# Design review: a minibinder against a Nostocales calcium-binding protein

The starting design was an 82-residue minibinder that set one helix and three strands against a mostly helical face of a calcium-binding protein from Nostocales. Every structure and binding outcome described here was computed, and none was measured.

Target sequence: MSVAAPQDLLDRKFDVCFTHADIDGNGFFEWEDVLALATRIADCLGEPKDSPKGQKLFQTFTDFWTYVQAKMDVDNDGKVSPEEWRNGLRNAFAKDPEAYKAGFRPLAEATFKVCDRDGDGSLEQSEFAKFHEAFGCKSANSELAFQKLDSDGDGELTVDELLSAWEEYYTSNDPNARGNWLYGDVWDETVVVGSKIIR

Starting design: QSKKEKFIKALFEYIKLIEEGITEEAVKELAKKAKFFIEKIKLGDEDYYMAKIKVEGKMYLPVMSEESFEEFKEEYLEFKKQ

On the binder's third strand, Met59 and Leu61 rested against target Trp31 and Thr62, and each made a backbone hydrogen bond to target Gln59. Binder Val63 made another to target Gln55 and touched target Lys49 and Phe58.

From the other strands, binder Leu43 met target Glu32 and Leu35, Tyr48 met target Thr39 and Lys49, and Met50 met target Leu35 and Phe58. On the binder's first helix, Tyr14, Leu17 and Ile18 covered target Pro52, Gln55, Lys56 and Gln59.

## The third strand and its flanks

The first variant changed binder Tyr14 to Phe, Tyr48 to Arg and Met64 to Tyr. The predicted consequence for complex formation was a large loss, and no reliable complex emerged. Phe lacks the hydroxyl with which Tyr14 probably bonded to target Gln59, and Arg48 would bring a positive charge near target Lys49. Either may have contributed.

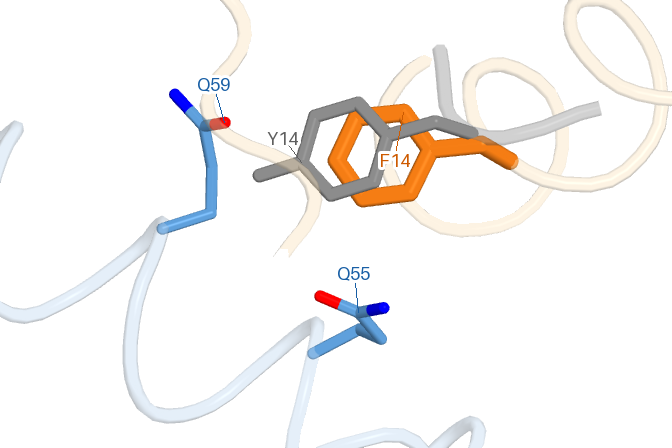
Binder Tyr14 to Phe beside target Gln55 and Gln59, with the old side chain gray, the new one orange and target residues blue. Dashes in these pictures mark polar contacts in a single prediction; the discussion ignores those that don't recur across predictions.

Changing binder Tyr60 to His and Met64 to Leu sharply lowered predicted binding. The original residues had only grazed target Gln59 and Asp50, respectively, so their contacts did not explain why the binder could no longer be placed with confidence.

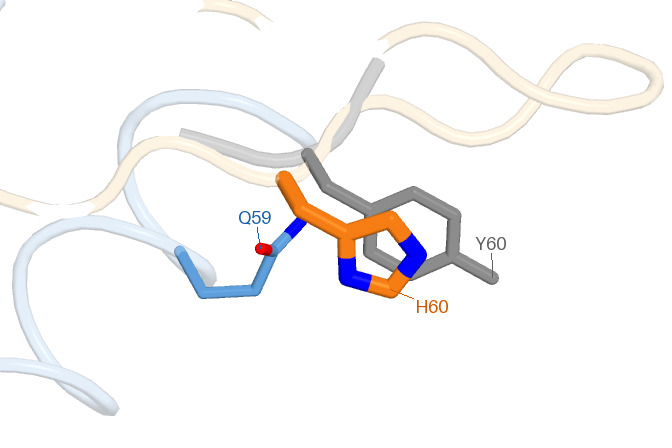
Binder Tyr60 to His next to target Gln59.

With binder Ile18 to Gln and Leu61 to Lys, the design was predicted to bind far more weakly than the template, the best design so far. Its position became uncertain. Ile18 had rested on target Lys56 and Gln59, and Leu61 on target Trp31 and Thr62. Polar replacements probably suited these sites poorly, since burying them means stripping away water.

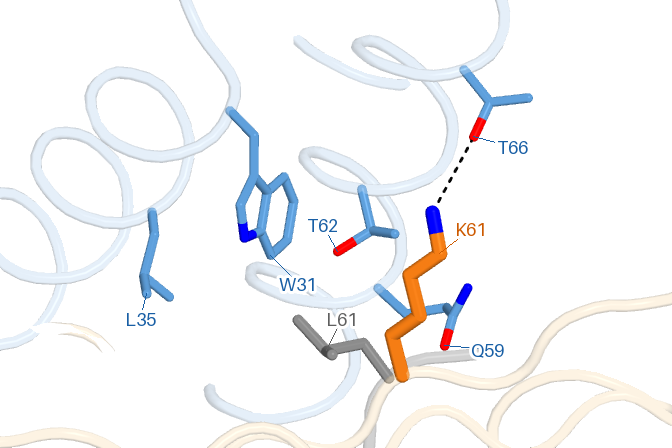
Binder Leu61 to Lys among target Trp31, Leu35, Gln59 and Thr62.

## The second strand

The next variant changed binder Ala10 to Ser, Glu46 to Tyr and Tyr48 to Leu. The result was a predicted gain, and it became the template. Glu46 had sat near the like charge of target Asp43, whereas Tyr46 lay against target Thr39. Leu48 exchanged the old tyrosine's contacts with target Thr39 and Lys49 for the hydrophobic target residues Leu35 and Phe58.

Less repulsion and better nonpolar packing were both plausible causes, though neither was isolated. Binder position 10 had no lasting target contact before or after, and binder Tyr14 lost its contact with target Gln55 and its hydrogen bond to target Gln59.

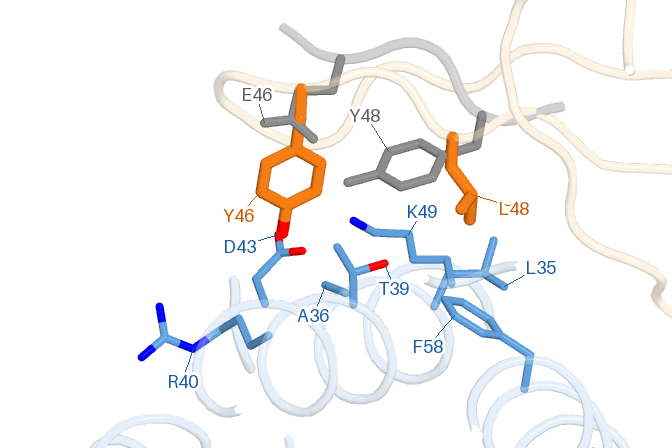
Binder Tyr48 to Leu and Glu46 to Tyr, with target Leu35, Thr39, Asp43, Lys49 and Phe58.

## The first helix and the patch around target Trp31

Mutating binder Leu17 to Ile and Leu61 to Glu lowered modelled binding. Ile17 kept the contacts with target Pro52 and Gln55. Glu61 kept the backbone bond and added a hydrogen bond to target Thr62, but left target Trp31. The new bond apparently did not repay putting a charge on a hydrophobic patch.

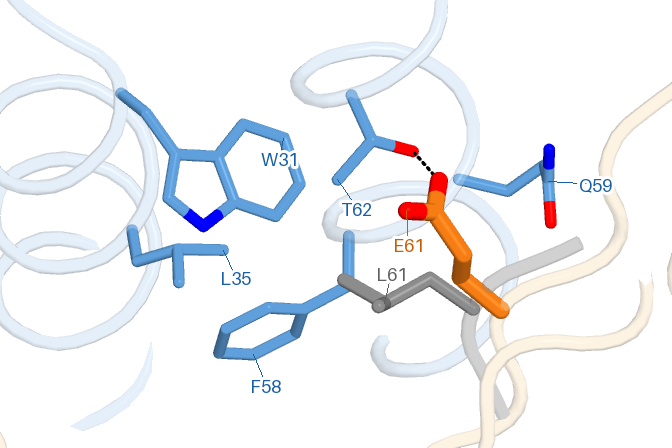
Binder Leu61 to Glu near target Trp31, Phe58, Gln59 and Thr62.

A variant with binder Leu17 to Met, Ile38 to Val and Gly44 to Lys was expected to bind more weakly than the template. Met17 still touched target Pro52 and Gln55, and the other two positions made no consistent target contact in either form. Binder Leu61 lost target Trp31, perhaps through an indirect shift, although binder Ile18 gained contacts.

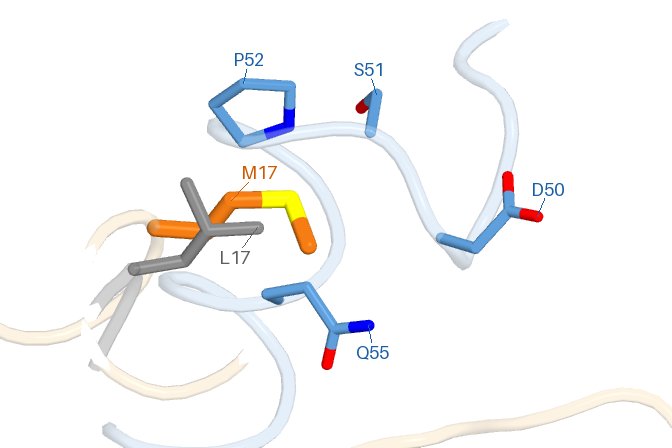
Binder Leu17 to Met beside target Pro52 and Gln55.

Binder Met59 to Phe and Pro62 to Leu together brought a predicted gain in complex formation, and both were carried into the template. Phe59 retained the methionine's contacts with target Trp31, Thr62 and Gln59, while Leu62, like the proline, only brushed target Gln55. Binder Leu61 now reached target Phe58, and binder Ile18 reached target Gln55. An aromatic ring may have fitted the tryptophan better, or removing proline may have let the strand settle.

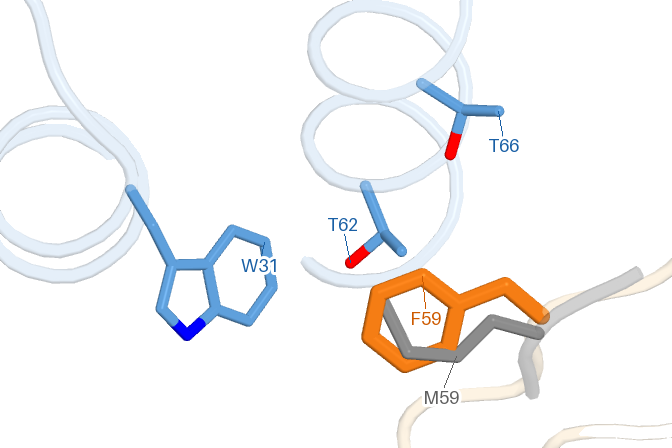
Binder Met59 to Phe with target Trp31, Thr62 and Thr66.

Changing binder Ile18 to Gln and Phe59 to Tyr greatly reduced computed binding. Gln18 stayed against target Gln59 and replaced its packing against target Gln55 with a hydrogen bond. Tyr59 lost target Trp31 and Thr62 along with the backbone bond to target Gln59, suggesting that the added hydroxyl was hard to accommodate.

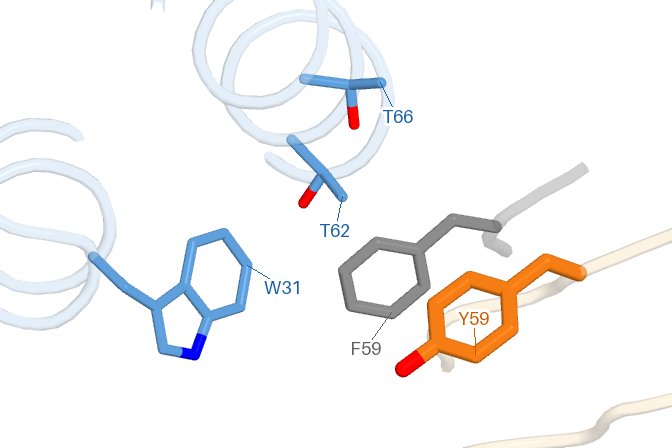
Binder Phe59 to Tyr with target Trp31, Thr62 and Thr66.

The variant with binder Tyr60 to Gln and Leu61 to Trp was predicted to bind far more weakly than the template. Gln60 made closer contact with target Gln59, but Trp61 lost target Phe58. Binder Phe59 also came away from target Trp31 and Thr62, and binder Leu43 from target Glu32. The bulky indole may have crowded its neighbours out of place.

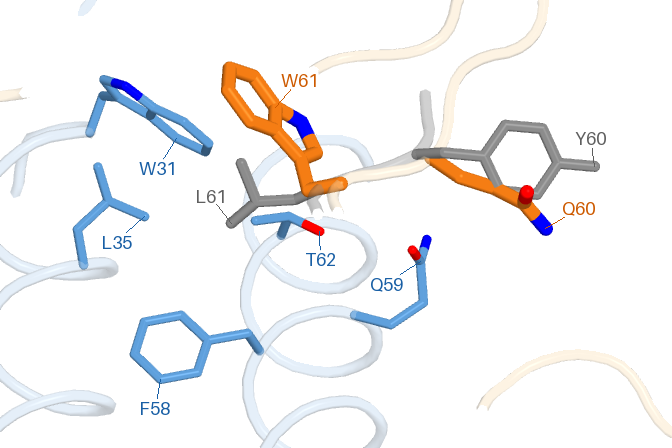
Binder Leu61 to Trp and Tyr60 to Gln among target Trp31, Phe58, Gln59 and Thr62.

## The rim near target Lys49 and Asp50

For binder Tyr14 to Asn, Lys52 to Tyr and Ser65 to Tyr, the predicted consequence was a large loss, with no dependable arrangement of the two chains. In this template Tyr14 lay against target Gln55, while Lys52 and Ser65 only skimmed target Trp31 and Asp50, respectively. Lost helix packing or added bulk at the edges could have been responsible.

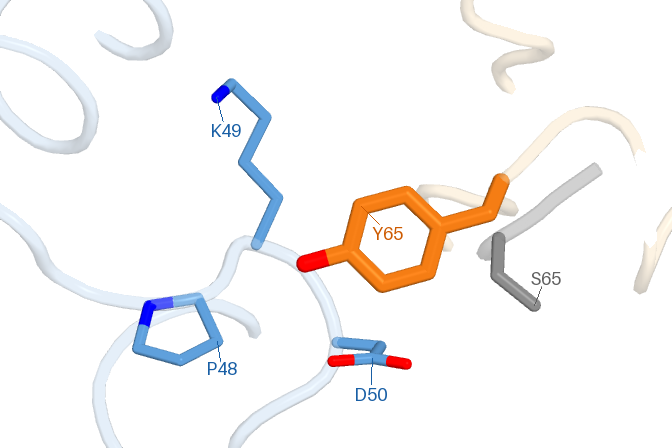
Binder Ser65 to Tyr by target Pro48, Lys49 and Asp50.

Mutating binder Leu17 to Arg, Leu48 to Phe and Met64 to Phe lowered predicted binding. Arg17 gave up target Pro52 and hydrogen-bonded to the backbone of target Asp50. Phe48 kept target Leu35 and Phe58 and added target Lys49, while position 64 remained marginal. The new contacts may not have offset the lost packing against the proline.

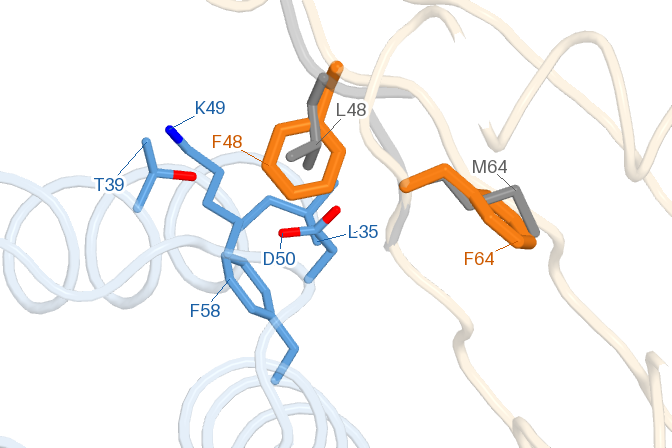
Binder Leu48 to Phe and Met64 to Phe, with target Leu35, Lys49, Asp50 and Phe58.

## Across the face of the sheet

With binder Tyr60 to Leu and Leu61 to Met, the design was expected to bind much more weakly than the template. Position 60 still hardly met target Gln59. Met61 held target Trp31 and Thr62 but not Phe58, and binder Leu43 lost target Glu32. Leucine's branched shape may have mattered at 61, though these modest changes did not fully explain so large a drop.

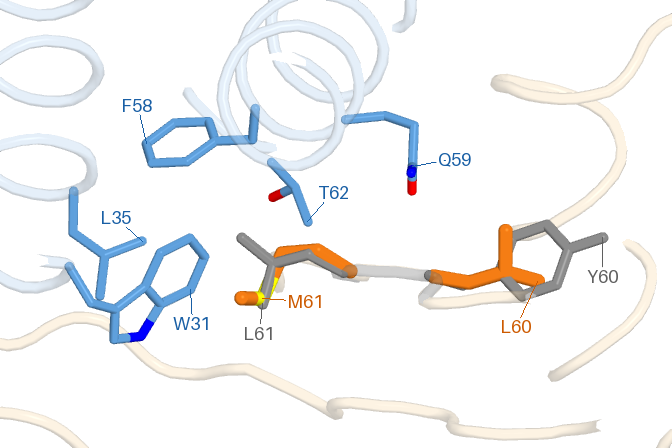
Binder Leu61 to Met and Tyr60 to Leu among target Trp31, Phe58, Gln59 and Thr62.

Binder Tyr46 to Trp, Lys52 to Asn and Ser65 to Lys produced a large predicted loss in complex formation. No trustworthy placement remained. Trp46 may have been too large for the tyrosine's site on target Thr39. The other two positions had made only glancing contacts, and the cause stayed unresolved.

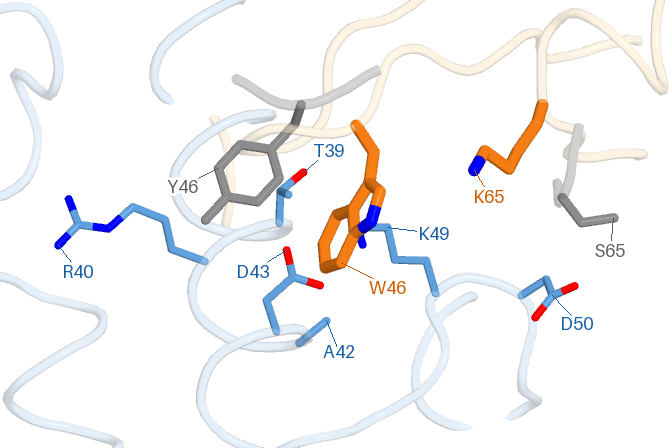
Binder Tyr46 to Trp and Ser65 to Lys, overlaid on the template's pose near target Thr39, Asp43, Lys49 and Asp50.

Changing binder Ile18 to Phe, Phe59 to Arg and Leu61 to Met lowered modelled binding steeply. Phe18 preserved the contacts with target Gln55 and Gln59. Arg59 bonded to target Thr66 but abandoned target Trp31 and Thr62, and Met61 again missed target Phe58. Both backbone bonds to target Gln59 survived, suggesting that they were not enough without the nonpolar packing.

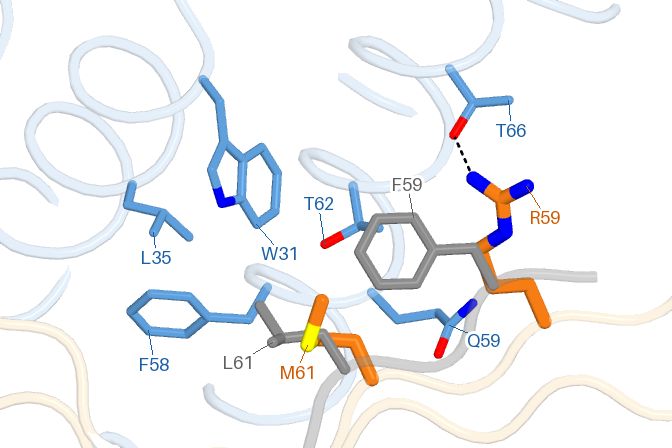
Binder Leu61 to Met and Phe59 to Arg, with target Trp31, Phe58, Thr62 and Thr66.

A variant carrying binder Ile18 to Pro and Leu43 to Ile was predicted to bind far more weakly than the template and had no well-defined bound position. Proline could have distorted the helix where Ile18 had met target Gln55 and Gln59. Isoleucine branches closer to the backbone than leucine and may also have fitted target Glu32 and Leu35 less well.

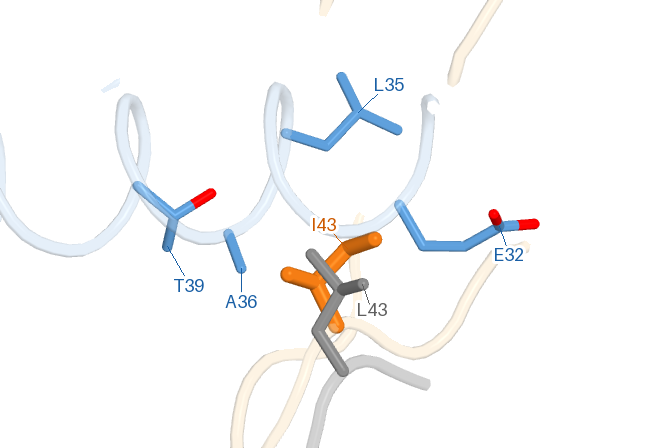
Binder Leu43 to Ile near target Glu32, Leu35, Ala36 and Thr39.

## The whole interface

The best design combined binder Ala10 to Ser, Glu46 to Tyr, Tyr48 to Leu, Met59 to Phe and Pro62 to Leu. It was predicted to bind far better than the starting design, with a confidently modelled interface.

Final design: QSKKEKFIKSLFEYIKLIEEGITEEAVKELAKKAKFFIEKIKLGDYDLYMAKIKVEGKFYLLVMSEESFEEFKEEYLEFKKQ

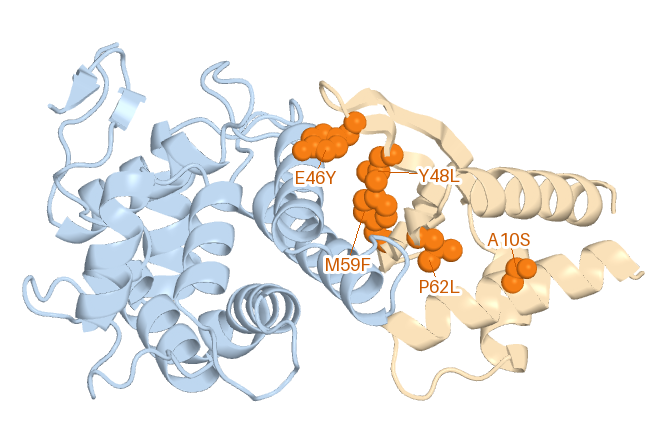
The final complex, with the target pale blue, the binder pale orange and side chains that differ from the start as orange spheres.

The predictions favored a strand with backbone hydrogen bonds to target Gln55 and Gln59, surrounded by closely fitting hydrophobic side chains. Binder Phe59, Leu61 and Val63 together covered target Trp31, Phe58 and Thr62. Binder Leu43, Leu48 and Met50 gathered around target Leu35, and an uncharged Tyr46 lay on target Thr39. On the binder helix, Tyr14 and the aliphatic Leu17 and Ile18 covered target Pro52, Gln55 and Gln59.

The predictions argued against an acidic residue near target Asp43, Tyr or Arg at binder position 59, and trading nonpolar packing for side-chain hydrogen bonds. Every variant that replaced binder Leu61, Leu17, Ile18 or the lightly contacting Tyr60 fared worse. Because all mutations came in groups, these preferences remained inferences about each position.